# Editing a minibinder against molybdopterin synthase

The target is the catalytic subunit of molybdopterin synthase from Alphaproteobacteria, and the starting design is a three-helix binder of 63 residues.

Target sequence: MAVSVKVQTERFDAGALLDALTGRDSSCGAVASFTGQVRGGDDLVALELEHYPGVTEQALGRIADEAVRRWSLGEAVIIHRVGRMAVGEPIVFVGASAPHRRAALEATSFMIDILKTQAPFWKREHTSSGSHWVEPRPGDDEAASAWLAGEKESTA

Starting design: SFVKKVFKEAYALARSAKSHRELKRGLREKKEIIEKNGYPDEEVQEIGQVMVSEIWSLFDSLR

Predicted complex (target, then binder):
């Protein structure tokens, strides 16, 4: 399968995930990846993500499938954590293998931009003063809309 | 029933929301209304699962 999607509470090893993508397909000259992690600041103690099993994986799968189709990827990988994560912990790994660097980089950016708005995650921040639900930023909507309107056309 | 009314409002939300951001917030609020109405935790999770599955799919299909 060209697409691998997993949602889990357990920490993943981003280096191992990248290694697994590397060298698997001799027709792919590029591998790109992104790792998101919990950014500190404003007395943040932990980030917590809620989701609905099944719905989440289907949404991530659709995003990865589109990336594979749009950039002719060799593989697309999305590993996303849920539950409580302390500052500095990894949240998400996205990886793409492609014939050329632009496709790998663009597809990786596409998958990150789209999943931030179109995957059903609900984000809660735990601080020393309490907990609150995090509103997604308007910039996230703009980035996703640009890809969907074709303003960030594929060059693969 | 009460849950049926909440679902009716969630379906309206899927049609009126302008973004996934609005959809996420509205769905969270609908689940909280059910929680505050004294339903057992297990039933709230089951209702939430069905509600999010139906409404998320509907919202995406309308775009």
């Amino acid at each position: 399968m060209a697409v691998s999607v997993k949602v889990q509470t357990e920490r993943f090893d981003a280096g191992a995930l990248l290694d697994a993508l590397t060298g698997r397909d001799s027709s792919c000259g590029a591998v790109a990846s992104f790792t998101g992690q919990v950014r500190g600041g404003d007395d943040l103690v932990a980030l917590e993500l809620e989701h609905y099993p099944g719905v989440t994986e289907q949404a991530l799968g659709r995003i990865a499938d589109e990336a594979v189709r749009r950039w002719s990827l060799g593989e697309a990988v999305i590993i996303h954590r849920v539950g409580r994560m302390a500052v500095g912990e990894p949240i998400v790994f996205v990886g793409a293998s492609a014939p050329h660097r632009r496709a790998a980089l663009e597809a990786t950016s596409f998958m990150i931009d789209i999943l931030k708005t179109q995957a059903p995650f609900w984000k809660r921040e735990h601080t020393s003063s309490g907990s609150h639900w995090v509103e997604p930023r308007p910039g996230d909507d703009e980035a996703a809309s640009a890809w969907l309107a074709g303003e960030k056309e594929s060059t693969a | 029933s009460f849950v049926k009314k909440v679902f009716k409002e969630a379906y309206a939300l899927a049609r009126s929301a302008k973004s996934h951001r609005e959809l996420k917030r509205g769905l969270r609020e609908k689940k909280e209304i059910i929680e505050k109405n004294g339903y057992p935790d297990e039933e709230v999770q089951e209702i939430g699962q069905v509600m999010v599955s139906e409404i998320w799919s509907l919202f995406d299909s309308l775009r």

All structures and outcomes here are computed, and none has been checked by experiment.

The binder meets the target with helices 2 and 3. From helix 2, K24, L27 and R28 gather around target W122, while R21, R25 and R28 form salt bridges with target D141, E135 and E50. From helix 3, Q49 and V52 lean against target Y52, W56 covers target Q118, A119, P120 and W122, and D60 pairs with target R62. Each round edits the binder and compares the variant with the running best.

1. What does Y11->R do in helix 1? Result: it ranks far worse. Y11 has no lasting contact with the target, yet with arginine there the binder can no longer be placed reliably. The contacts don't explain this, though the tyrosine may support the binder's own fold.

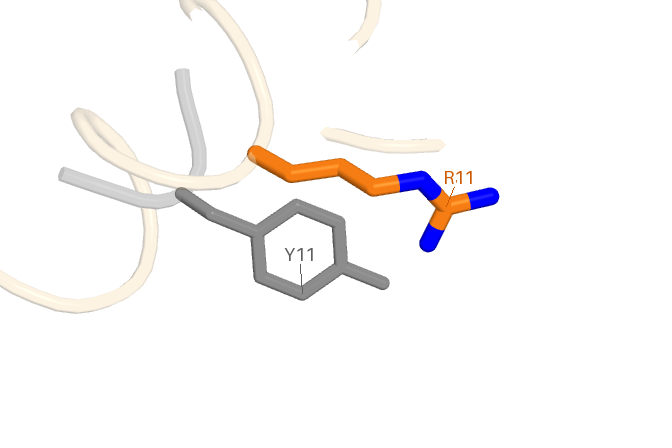
Y11->R laid onto the earlier design's pose, with the old side chain gray, the new one orange and no target residue (blue in the close-ups) near enough to draw. In every panel, a dashed line is a polar contact in that particular model; the text counts only contacts that most of the models share.

2. How does R21->Y fare in helix 2? Result: the variant ranks worse. R21 rests against target P136 and forms a salt bridge with target D141. Tyrosine has no positive charge to offer that aspartate, which may be the cause, but the variant's position is too uncertain to read new contacts from.

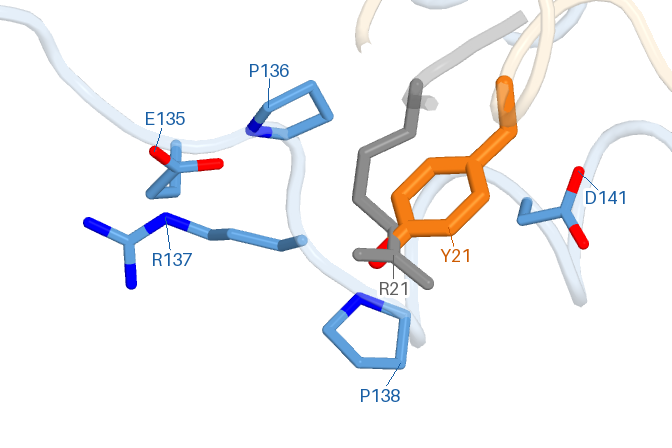
R21->Y with target E135, P136, R137, P138 and D141.

3. What about K24->Y, a turn further along? Result: this ranks far worse. K24 lies against target W122, makes a backbone hydrogen bond with it, and also hydrogen bonds to the backbone of target K116 and A119. No dependable binding arrangement emerges for the variant. A rigid ring probably cannot reproduce the reach of a slim, flexible lysine.

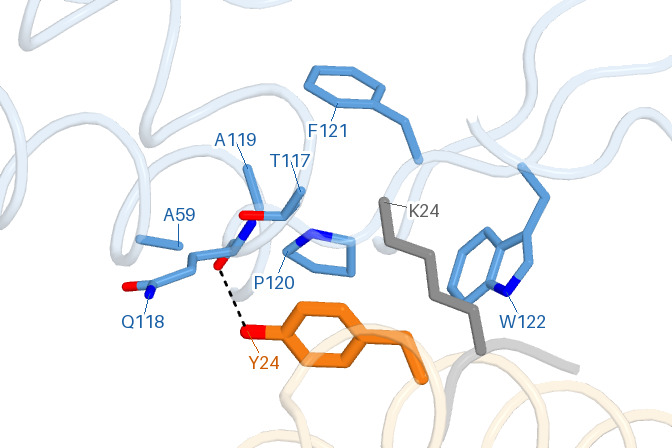
K24->Y with target A59, T117, Q118, A119, P120, F121 and W122.

4. What happens with N37->E in helix 2 and P40->S in the following loop? Result: the pair ranks better, and both edits enter the running best. Neither position touches the target consistently, before or after. The benefit may come through the turn between helices 2 and 3, but the contacts give no explanation, and neither edit can be credited alone.

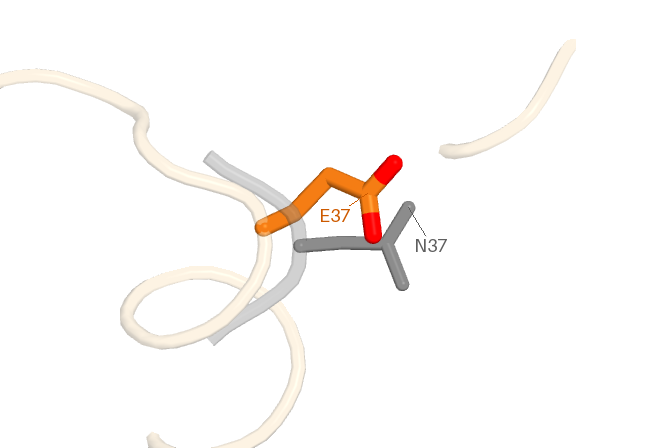
N37->E, with no target residue close enough to draw.

5. Does S53->E in helix 3 make a difference? Result: the ranking is about the same, so serine stays. S53 only grazes target V55, whereas the longer glutamate rests against it. That added contact brings no evident gain.

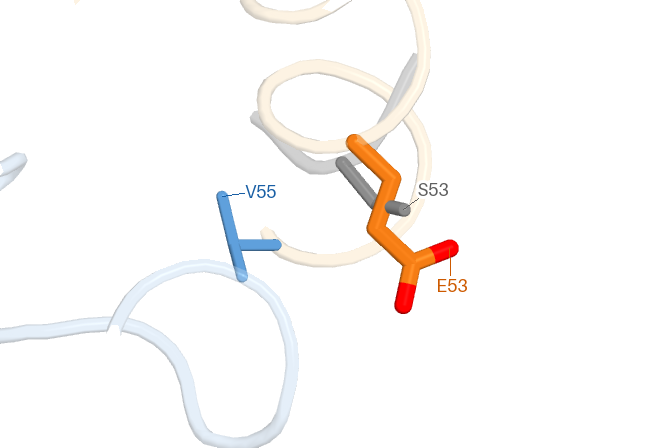
S53->E beside target V55.

6. How does L27->I in helix 2 compare? Result: it ranks far better and becomes the running best. Both side chains sit against target W122, and binder V52 loses its contact with that tryptophan in the variant. Isoleucine branches closer to the backbone and may fit the ring better or shift the helices slightly, though the contacts alone don't account for so large a gain.

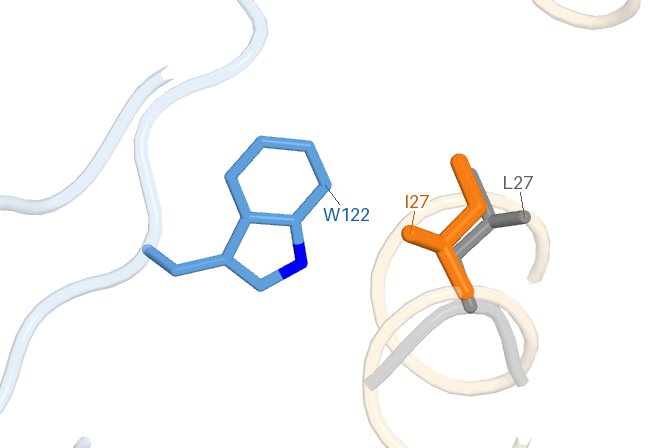
L27->I beside target W122.

7. What does S53->E do now that I27 is in place? Result: again the rank hardly moves, and the edit is left behind. Glutamate once more turns a glancing touch on target V55 into a fuller contact. The position seems to accept either polar side chain.

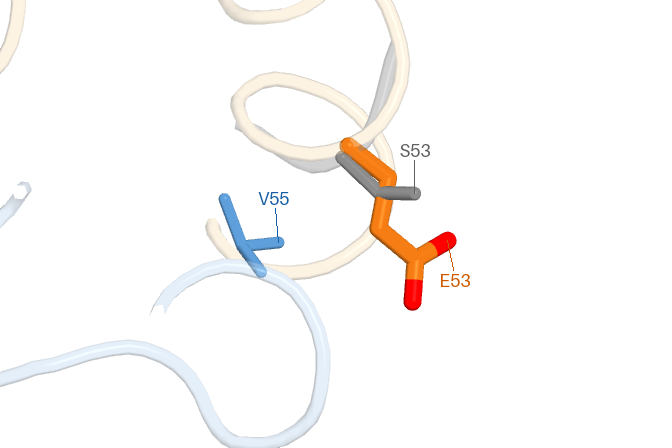
S53->E in the I27 design, beside target V55.

8. How do H20->Q and R28->Y fare together in helix 2? Result: the variant ranks far worse. In the running best, H20 lies against target Q118, while R28 lies against target W133 and pairs with target E135. With both replaced, the binder's placement becomes unreliable. Losing the histidine ring or adding a bulky tyrosine could each be responsible, and this round cannot separate them.

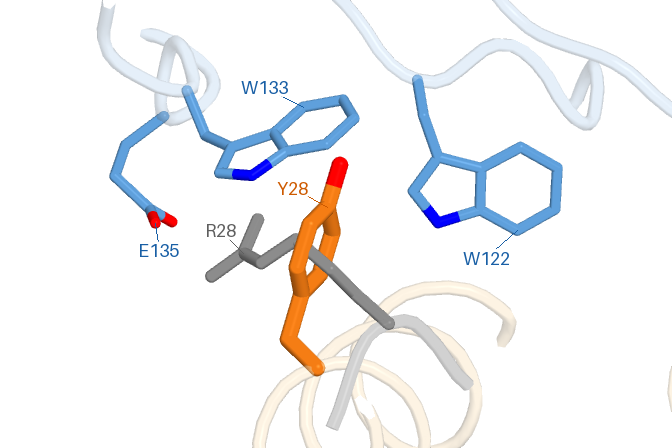
R28->Y laid onto the earlier design's pose, with target W122, W133 and E135.

9. What comes of K4->E in helix 1? Result: it ranks about level with the running best and is not kept. Neither residue engages the target, so reversing the charge here appears to matter little.

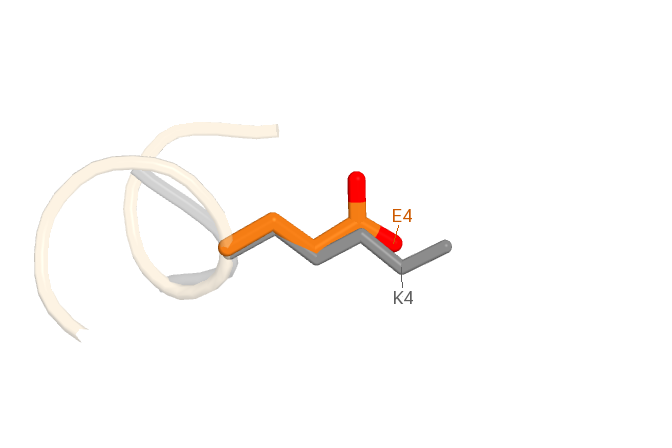
K4->E, with no target residue within drawing range.

10. What does G48->M do in helix 3? Result: the design ranks better, and M48 is carried forward. Glycine, with no side chain, only brushes target Y52, while methionine settles against it. A flexible, nonpolar side chain suits an aromatic surface and likely fills empty space. Methionine also favors a helix more than glycine does, which may contribute.

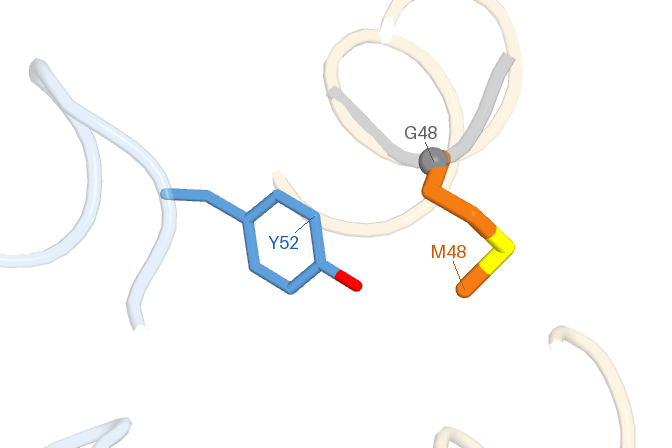
G48->M beside target Y52.

11. How does K24->S fare in helix 2? Result: it ranks worse. Serine preserves the contact and backbone hydrogen bond with target W122, but loses the hydrogen bonds that lysine now makes to the backbone of target T117 and A119. Taken with round 3, this suggests the site needs a long, narrow side chain whose tip can donate hydrogen bonds to backbone carbonyls.

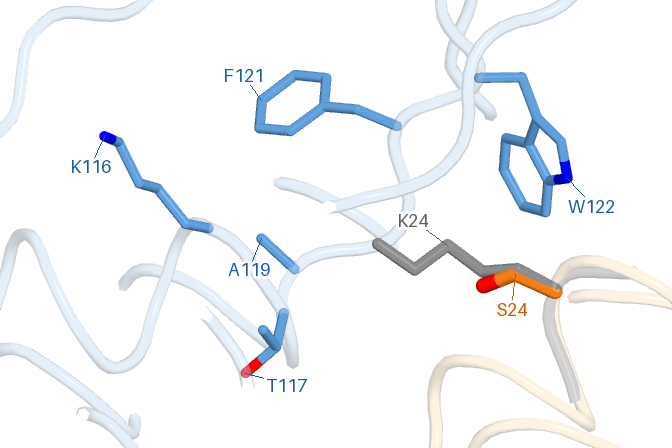
K24->S with target K116, T117, A119, F121 and W122.

12. What is the effect of W56->Q in helix 3? Result: the design ranks far worse. W56 spans target V55, A119, P120 and W122, and glutamine reaches only V55. This patch is largely nonpolar, and a smaller, polar side chain presumably leaves much of it uncovered.

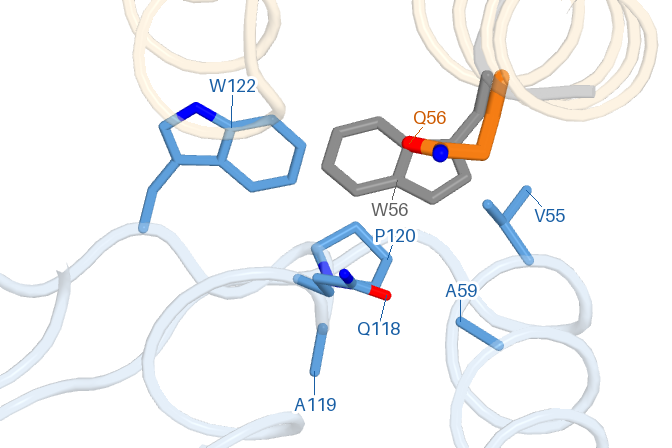
W56->Q with target V55, A59, Q118, A119, P120 and W122.

13. And Q49->K, earlier in the same helix? Result: this ranks worse. Q49 lies along target Y52 and hydrogen bonds to the backbone of target P53. Lysine makes only faint contact with those residues and target V55, and the hydrogen bond is gone. The neutral amide appears to have the length and shape this spot favors.

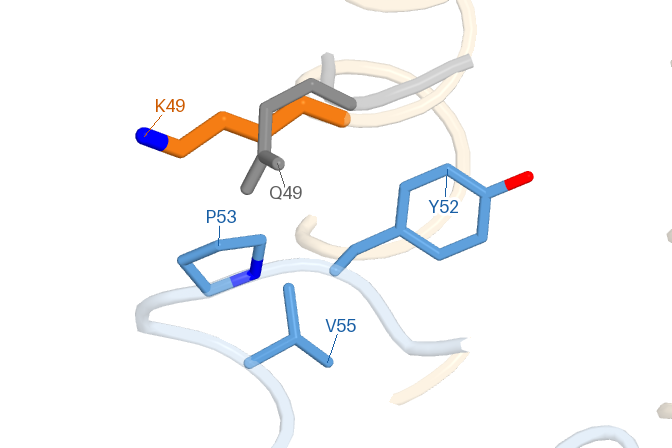
Q49->K with target Y52, P53 and V55.

14. What if the edit is W56->F? Result: phenylalanine ranks worse. It keeps target P120 and W122 but gives up target V55 and A119, while binder V52 trades its contact with target V55 for one with W122. The drop is smaller than with glutamine, suggesting that a single aromatic ring does part of the job and tryptophan's broader face does more.

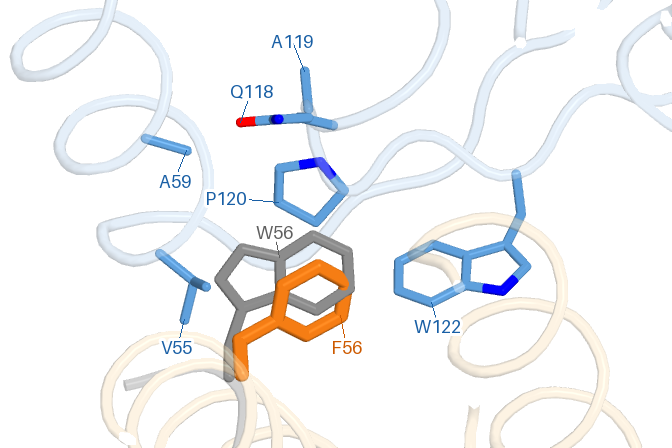
W56->F with target V55, A59, Q118, A119, P120 and W122.

15. How do R28->L in helix 2 and D41->P in helix 3 compare? Result: together they rank about the same, and neither is adopted. Leucine stays against target W133 but cannot form the salt bridge to target E135. Position 41 stays clear of the target either way. The salt bridge may be dispensable, unless the proline offsets its loss.

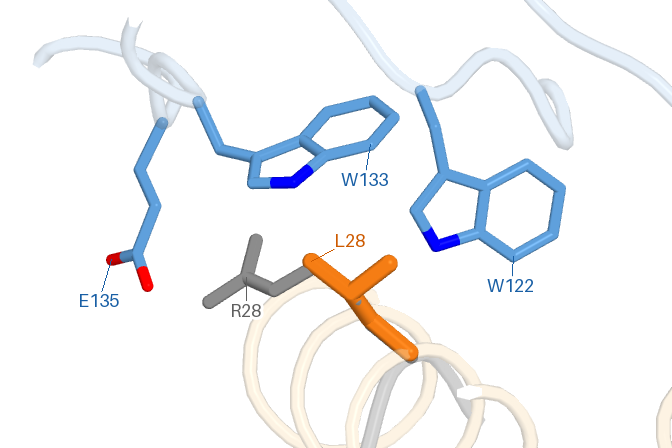
R28->L with target W122, W133 and E135.

16. What about S16->E in helix 1 with K30->L in helix 2? Result: the ranking is essentially unchanged, so the running best stands. Neither position has a steady partner on the target, before or after. Binder R21 gains a hydrogen bond to the backbone of target R137, with no apparent benefit.

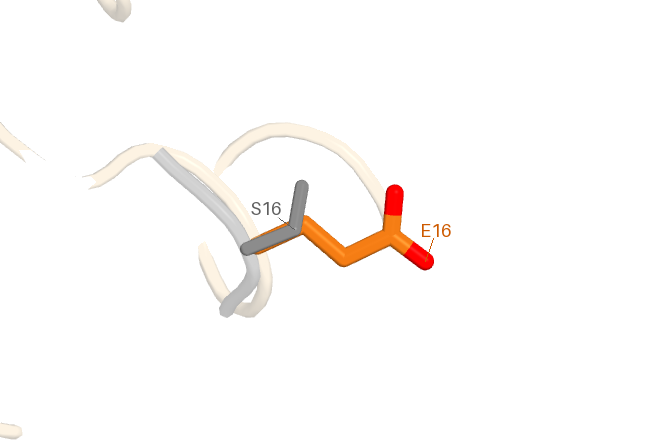
S16->E, with no target residue near enough to show.

17. What happens when R28->L is paired with Y39->F in the loop? Result: this variant ranks about even and is set aside. Leucine again loses the salt bridge to target E135, this time touching both target W122 and W133. Neither residue at position 39 engages the target. Similar outcomes with different companion edits suggest that nonpolar contact can serve in place of arginine at position 28.

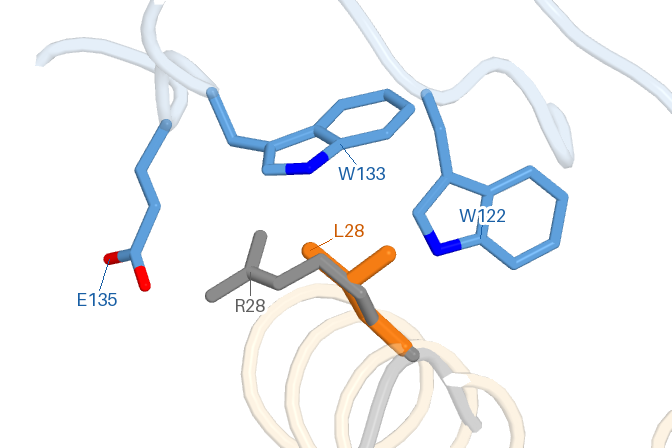
R28->L from the Y39->F variant, with target W122, W133 and E135.

The best design overall is the one from round 10, carrying L27->I, N37->E, P40->S and G48->M. It ranks far better than the start, and its interface is predicted with confidence.

Final design: SFVKKVFKEAYALARSAKSHRELKRGIREKKEIIEKEGYSDEEVQEIMQVMVSEIWSLFDSLR

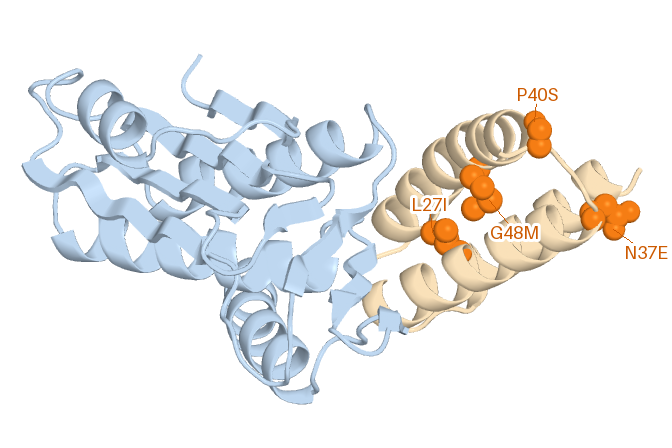
The final complex, with the target pale blue, the binder pale orange and the side chains that differ from the start as orange spheres.

So what does this target want? The predictions favor nonpolar cover around target W122 and Y52. On the binder, that means isoleucine over leucine at 27, methionine over glycine at 48, and tryptophan at 56 to stretch from target V55 to W122. They also favor polar side chains that meet the target's backbone: K24 reaching target T117 and A119, and Q49 reaching target P53. At the edge, they favor keeping R21 opposite target D141. Binder K31 and D60 form salt bridges with target E50 and R62 in the final model, but neither is tested by an edit.

Position 28, beside target W133, appears to accept arginine or leucine, and position 53 serine or glutamate. The predictions argue against shrinking W56, putting a short or aromatic side chain at 24, using lysine at 49 or tyrosine at 21, and combining Q20 with Y28. Positions away from the interface deserve care too: the models favor keeping Y11 over arginine, and E37 with S40 as a pair.